# Nanobody substitutions against a TadG-like protein

The target is the Flp pilus-assembly TadG-like N-terminal domain-containing protein from *Nocardiopsis*.

Target sequence: MVFVMVLAVVQVGLWAHAQHRAQTVASQALSAARAFDGSTFAAYERAEQAHDQLGGSVLRAMRVEADRNADQARVRVSGQAPSLLPGARVPVSSEVSGPVERLAP

Starting nanobody, numbered sequentially along the chain: QLQLVESGGGLVQPGGSLRLSCEASGFTYISETDYWYRQAPGKQRELVAFITGDDQRGYADSVKGRFTISRDNAKNTVYLQMNSLRPEDTAIYYCVTVVLVDGDFERYWGKGTPVTVSS

Predicted complex (target, then binder):
């Protein structure tokens, strides 16, 4: 009972950390995608840079999906949290969007 | 288990061309996104190009117009055509693929292929 409870708490912590990491990476990539001179490449590049700088052990198997049209940019970052059970998968994802930055009224 | 094998690297003179290949083997998969990275000695790894499953492509400004990424789904192979090579393109080039396996995404790295551009 106690052993199982401790593992569950630790696993929730690993999930929450990975979820927060996914959100952080997605937010940084969205900033690049929203810029008036931004692009989807800038979003992918920023996401990968953030992942490398923040360390990949927290969020595994990261996937980035970025879109930008004239009005909106959207970034989704997904992946897996580390799992205490071998072979088990603990998915996480975060999706953020915002308006594309405009220069002229 | 999916394995990525890069090939096509080597020594080339400035202005020359190389075509890198990254072949995925092991089992059938559906690629969502493929990347080419490079890492020069003493520098951070950088994203060079990407291609998505719906054929959206992007390139770093430093290689735009000189490099072309493409994919042959029948061969499970991603290519990076590198033209007008410069000494600053010298690096180890890595392919990375994100694939859909059993309803979840997985991410694989190749071992890298060295490219040297010098006279």
């Amino acid at each position: 009972m106690v052993f199982v409870m401790v593992l569950a708490v630790v696993q929730v912590g690993l999930w929450a950390h990975a979820q927060h990491r996914a959100q952080t990476v997605a937010s940084q990539a969205l900033s690049a995608a929203r810029a008036f001179d931004g692009s989807t490449f800038a979003a992918y590049e920023r996401a990968e840079q953030a992942h490398d700088q923040l360390g990949g052990s927290v969020l595994r198997a990261m996937r980035v999906e970025a879109d930008r049209n004239a009005d909106q940019a959207r970034v989704r970052v997904s992946g897996q949290a580390p799992s205490l059970l071998p072979g088990a998968r603990v998915p996480v994802s975060s999706e953020v969007s915002g308006p594309v930055e405009r220069l002229a009224p | 288990q999916l394995q990525l094998v890069e090939s096509g690297g080597g020594l080339v003179q400035p202005g020359g061309s190389l075509r890198l290949s990254c072949e995925a083997s092991g089992f059938t998969y559906i690629s969502e996104t493929d990347y080419w990275y490079r890492q020069a000695p003493g520098k951070q790894r950088e994203l060079v190009a990407f291609i998505t499953g719906d054929d959206q492509r992007g390139y770093a400004d430093s290689v735009k117009g000189r490099f072309t990424i493409s994919r042959d789904n029948a061969k499970n192979t991603v290519y990076l055509q590198m033209n007008s090579l410069r000494p600053e393109d010298t690096a180890i080039y890595y392919c990375v693929t994100v694939v859909l396996v059993d309803g979840d995404f997985e991410r694989y790295w190749g071992k890298g292929t060295p490219v040297t551009v010098s006279s």

The structures here are computed rather than measured, so every effect on binding is a prediction.

## G58P

In the binder's CDR2, G58 only grazes target F41. What happens when proline replaces it?

Result: The mutant ranks worse, and the starting nanobody remains the working design. The model cannot place the mutant reliably, but proline may restrict a backbone that needs glycine's freedom.

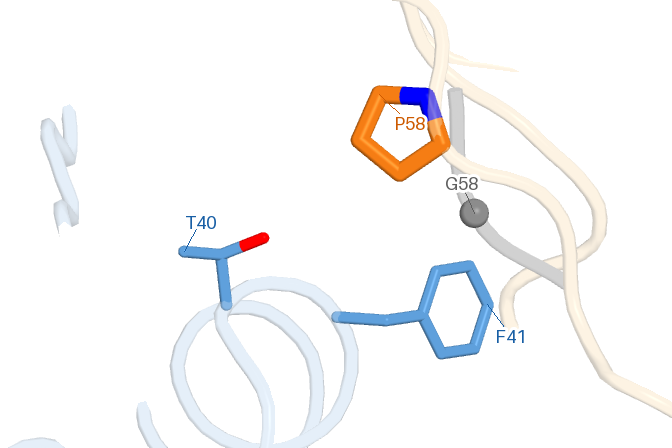
G58P near target T40 and F41, with the old residue gray, the new one orange and target residues blue. Only one of the repeated predictions is pictured each time, with dashes for its possible hydrogen bonds; the text follows the consensus of the predictions, so the two can differ.

## R107L

Binder R107, in CDR3, forms a salt bridge with target E48, rests against A61 and hydrogen-bonds to the M62 backbone. Can leucine take its place?

Result: The predicted effect is strongly negative. No dependable pose emerges, though leucine's hydrocarbon side chain could supply neither polar interaction, which probably explains the drop.

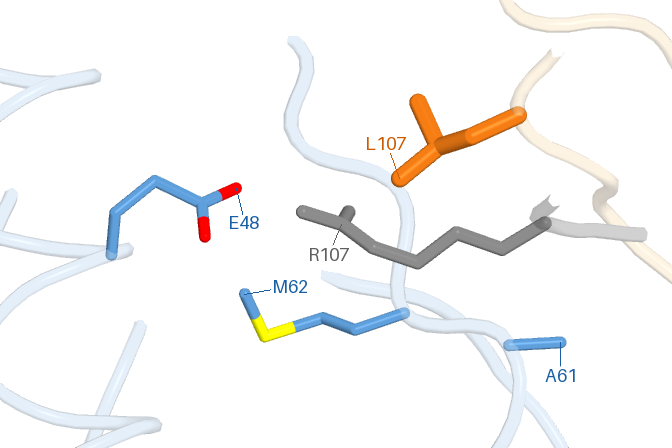
R107L with target E48, A61 and M62.

## Y35F

Binder Y35, in CDR1, lies against target Y44. What does phenylalanine do, keeping the ring without its hydroxyl?

Result: This mutant is less likely to bind, by the model. Its placement is uncertain, and ring packing alone does not explain the loss, so the hydroxyl may have a polar role.

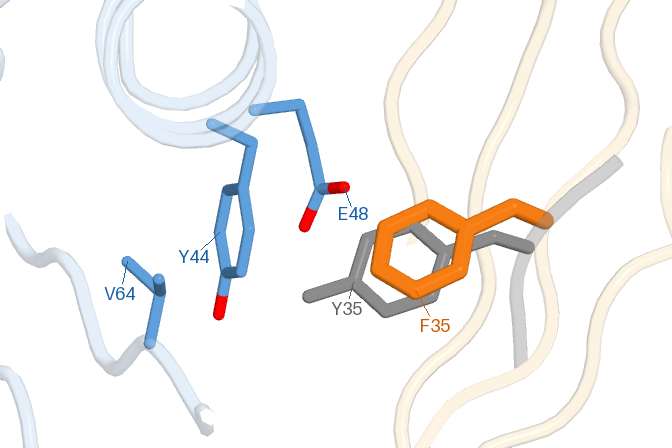
Y35F among target Y44, E48 and V64.

## R107P

How does proline fare at binder position 107, where arginine reaches target E48, A61 and M62?

Result: It ranks far worse, with no reliable bound arrangement. Proline lacks arginine's charge and reach, and it may also distort CDR3.

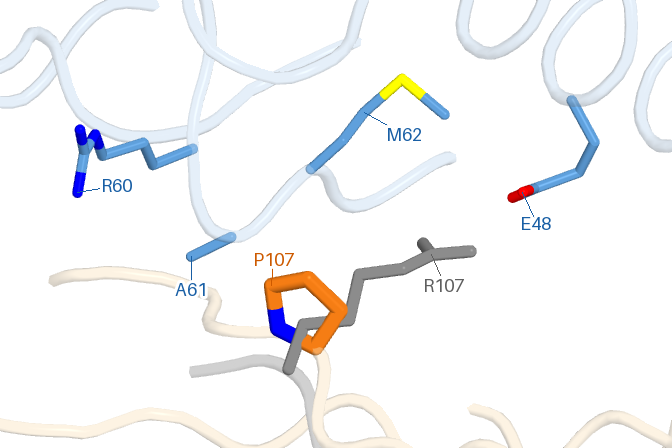
R107P laid onto the working design's pose, with target E48, R60, A61 and M62.

## F50D and R107K

Binder F50, in CDR2, sits against target F41 and Y44, while binder R107 pairs with target E48. What if they become aspartate and lysine, respectively?

Result: The model finds binding much less likely and settles on no pose. Aspartate would put charge against aromatic rings, and lysine may not reproduce arginine's hydrogen bonds. Either or both could be responsible.

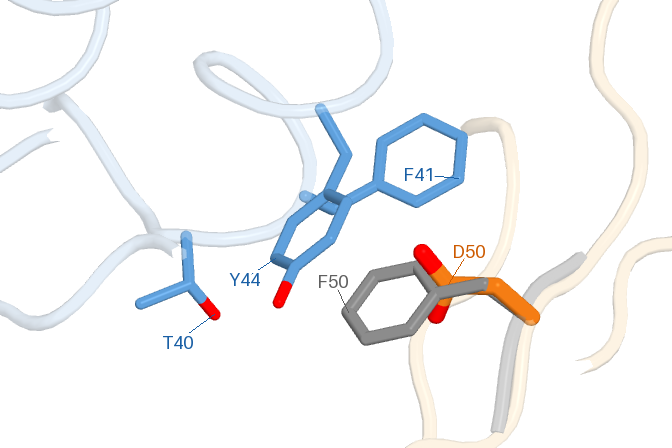
F50D superimposed on the working design's pose, with target T40, F41 and Y44.

## G58Q

Binder G58 has no side chain and hardly meets target F41. How does glutamine compare?

Result: The predicted effect is negative, and the new contacts are unresolved. Since flexible glutamine and rigid proline both lose ground, the position may favor glycine's small size or backbone geometry.

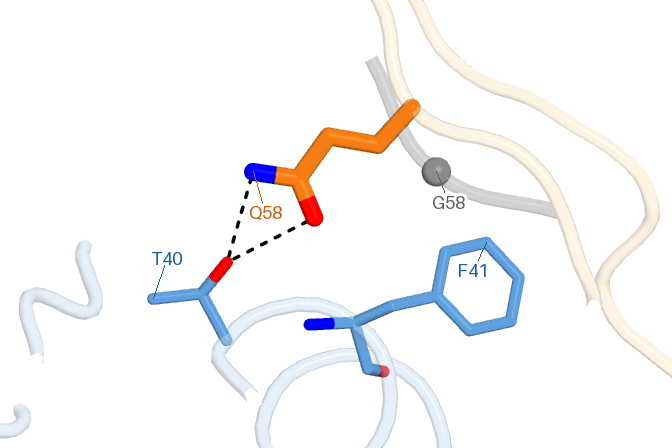
G58Q beside target T40 and F41.

## F50W and R107H

Tryptophan replaces binder F50, which contacts target F41 and Y44, and histidine replaces binder R107, the partner of target E48. How does the pair rank?

Result: It ranks far worse and cannot be positioned with confidence. Tryptophan may crowd the aromatic patch, and histidine is short and mostly neutral, but their effects cannot be separated.

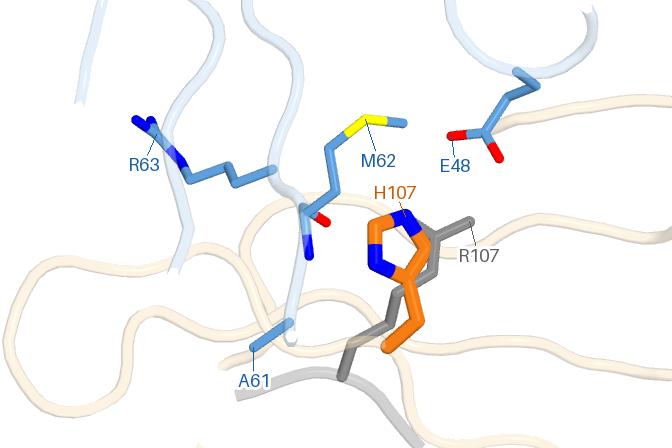
R107H laid onto the working design's pose, with target E48, A61, M62 and R63.

## E32Y

In CDR1, binder E32 makes a salt bridge with target R63. What follows from exchanging it for tyrosine?

Result: The ranking is essentially unchanged, and the working design keeps E32. Tyrosine hydrogen-bonds to target R63 and lies against it, plausibly offsetting the lost charge pair.

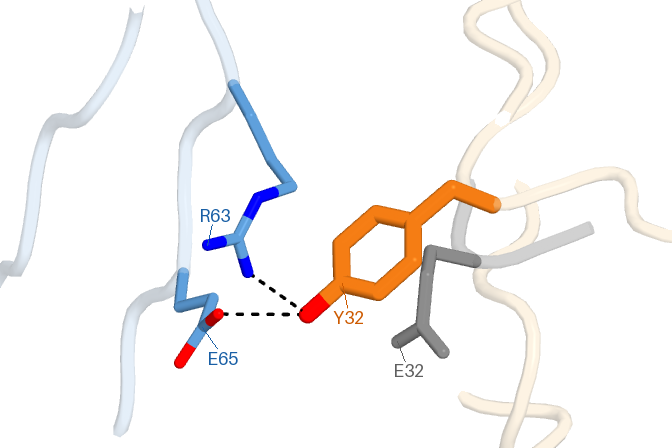
E32Y with target R63 and E65.

## R107Y

Can tyrosine stand in for binder R107, with its links to target E48, A61 and M62?

Result: The mutant is much less likely to bind, by the model, and has no trustworthy pose. Like leucine and proline, tyrosine is uncharged, suggesting that this site needs arginine's long, positive side chain.

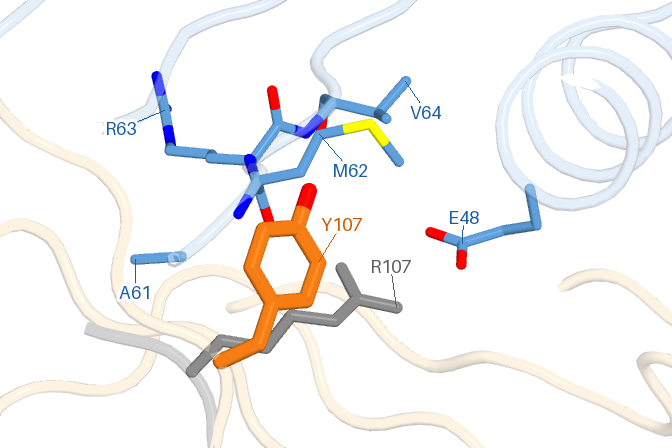
R107Y superimposed on the working design's pose, with target E48 and A61 through V64.

## E32D

Binder E32 pairs with target R63. What happens with aspartate, which carries the same charge on a shorter side chain?

Result: The predicted effect is positive, and E32D enters the working design. D32 keeps the salt bridge and also packs against target R63, although binder R107 loses contact with target A61. The shorter acid may hold its partner more snugly.

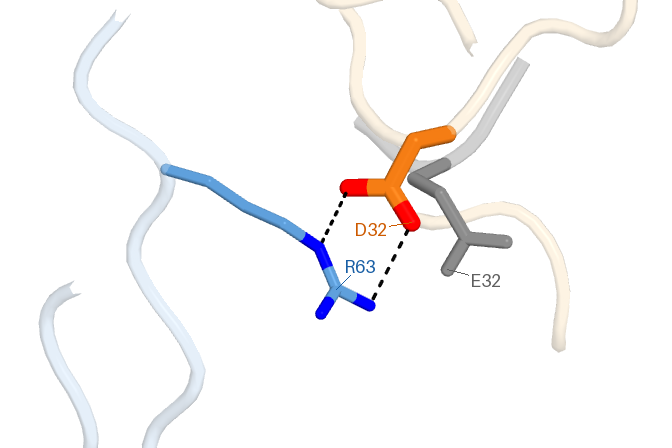
E32D next to target R63.

## G58E and F105W

Binder G58 skims target F41, and binder F105, in CDR3, leans on target R63. What do glutamate at 58 and tryptophan at 105 do together?

Result: The mutant ranks far worse. E58 hydrogen-bonds to target T40 and presses against F41, while W105 still meets target R63, so the contacts do not explain the drop. Losing glycine again may contribute, as may tryptophan's bulk.

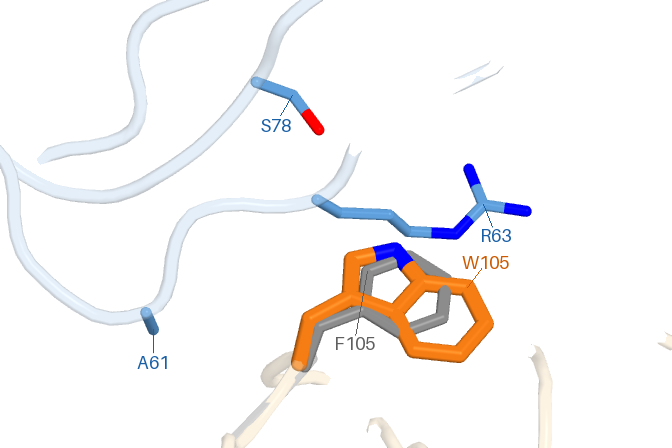
F105W with target A61, R63 and S78.

## G53Y and Q56K

In the binder's CDR2, G53 has no lasting target contact, and Q56 hydrogen-bonds to the backbone of target A66. What if they become tyrosine and lysine, respectively?

Result: Binding becomes more likely, by the model, and both substitutions are carried forward. K56 retains the backbone bond and adds a salt bridge to target D67, whereas Y53 only brushes target R63. The new charge pair is a plausible contributor, though the two substitutions arrive together.

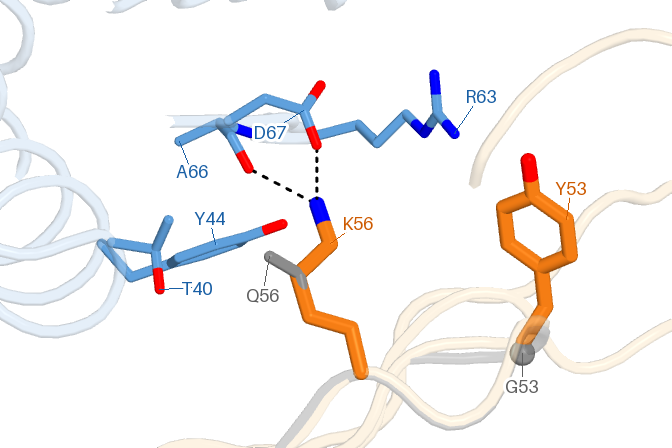
Q56K and G53Y with target T40, Y44, R63, A66 and D67.

## K56I

Binder K56 now engages target D67 and the A66 backbone. How does isoleucine fare there?

Result: The predicted effect is negative, so K56 stays. Isoleucine makes no persistent target contact, which suggests that lysine's polar interactions matter.

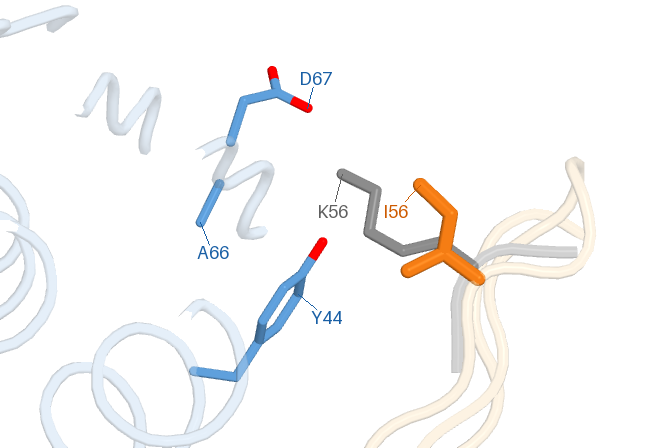
K56I near target Y44, A66 and D67.

## K56R

What if arginine instead replaces binder K56, the partner of target A66 and D67?

Result: The predicted effect is about neutral, and lysine is retained. Arginine makes the same backbone bond and salt bridge, so either long, positive side chain appears to serve.

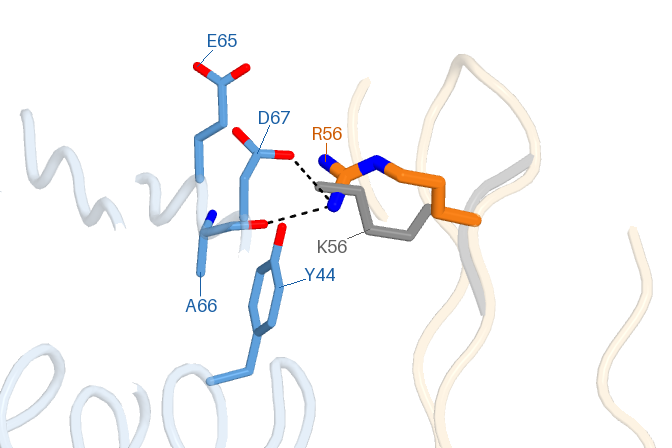
K56R with target Y44, E65, A66 and D67.

## D32E and F50L

Binder D32, paired with target R63, returns to glutamate, while binder F50, against target F41 and Y44, becomes leucine. Where does this mutant rank?

Result: It ranks far worse. Both positions keep their contacts, but binder K56 loses its bond to the target A66 backbone. Glutamate has already ranked below aspartate at 32, and leucine may fit the aromatic patch less well, though its share is unknown.

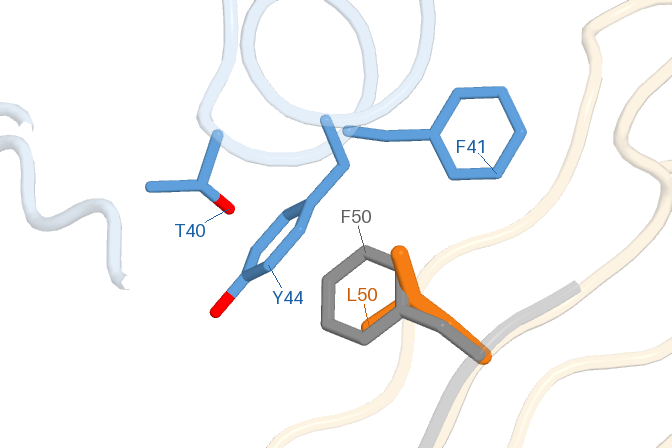
F50L beside target T40, F41 and Y44.

## Y59R

Binder Y59, in CDR2, has only glancing contact with target F41. What does arginine change?

Result: The mutant ranks about level and is not adopted. R59 is similarly peripheral, which may explain the tolerance. Elsewhere, binder Y35 gains packing and a hydrogen bond with target E48, without an evident net benefit.

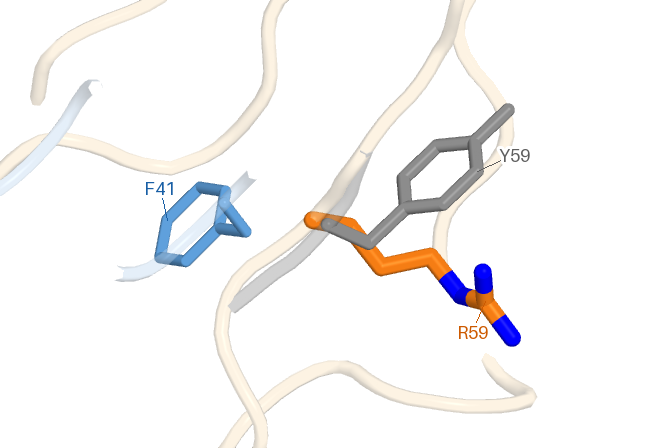
Y59R near target F41.

## Y35I and F105M

Binder Y35 rests on target Y44, while binder F105 contacts target R63 and makes a backbone hydrogen bond to Q80. Can isoleucine at 35 and methionine at 105 replace these rings?

Result: The predicted effect is strongly negative, and the binding geometry is uncertain. Losing two flat packing surfaces and the Y35 hydroxyl is a possible cause, but neither substitution can be singled out.

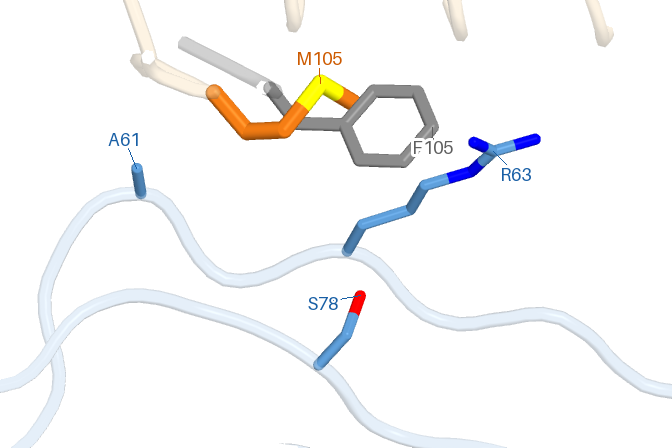
F105M with target A61, R63 and S78.

## D104F

In CDR3, binder D104 lies against target R89 and forms a salt bridge with it. What happens when phenylalanine replaces the acid?

Result: The mutant ranks better and becomes the working design. F104 packs against target R89 and P91, and binder E106 gains a hydrogen bond to target Q80. Arginine and proline both offer surfaces suited to a ring, and these gains apparently outweigh the salt bridge.

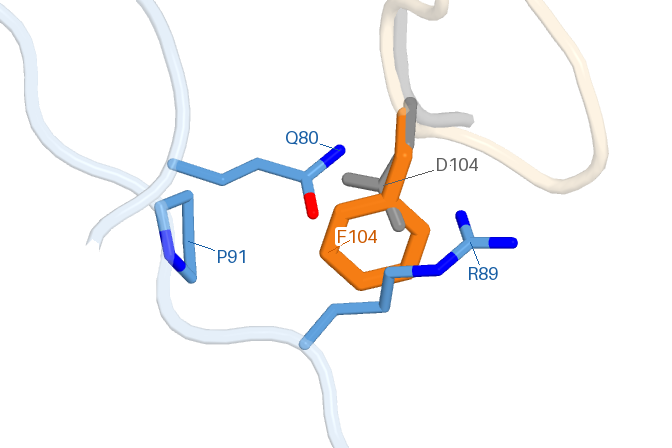
D104F with target Q80, R89 and P91.

## F104E

Binder F104 spans target R89 and P91. How does glutamate, a longer acid than the original aspartate, compare?

Result: By the model, this mutant is less likely to bind, so F104 remains. E104 touches target R89 without a salt bridge and misses P91, and binder E106 loses its bond to target Q80. Packing again seems more useful here than negative charge.

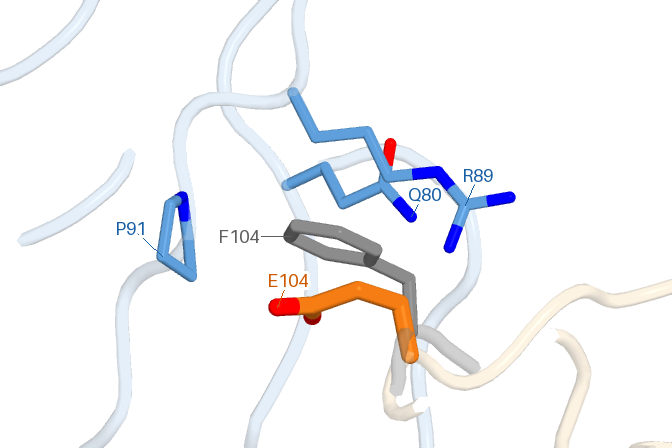
F104E beside target Q80, R89 and P91.

## The design with E32D, G53Y, Q56K and D104F

The best design overall carries these four substitutions. It ranks far better than the start, and its interface is predicted with confidence.

Final sequence: QLQLVESGGGLVQPGGSLRLSCEASGFTYISDTDYWYRQAPGKQRELVAFITYDDKRGYADSVKGRFTISRDNAKNTVYLQMNSLRPEDTAIYYCVTVVLVDGFFERYWGKGTPVTVSS

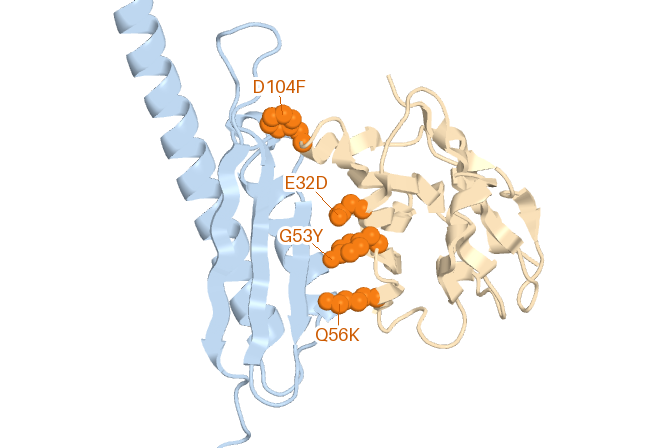
The whole final complex, with the target pale blue, the binder pale orange and side chains that differ from the start as orange spheres.

## What this target wants from a binder

The predictions favor matching charges at several sites. Binder R107, facing target E48 and the M62 backbone, is the clearest case, since every mutant lacking it ranks far worse. Binder position 32 does best with a short acid against target R63, and position 56 with lysine or arginine against target D67. In the final model, binder R45 also pairs with target D52, and binder E106 with target R60 and R89, though neither position is varied.

The predictions also favor aromatic packing: binder F104 on target R89 and P91, and binder Y35 on target Y44, with its hydroxyl available to target E48. Binder F50 on target F41 and Y44, and binder F105 on target R63, look worth keeping, although that evidence comes only from paired substitutions. Binder Y37, L47, A60 and V98 complete the modeled interface and are untested.

The model's rankings argue against replacing binder R107 or G58, removing the Y35 hydroxyl, making position 56 hydrophobic, or choosing an acid at 104 merely because a target arginine is nearby.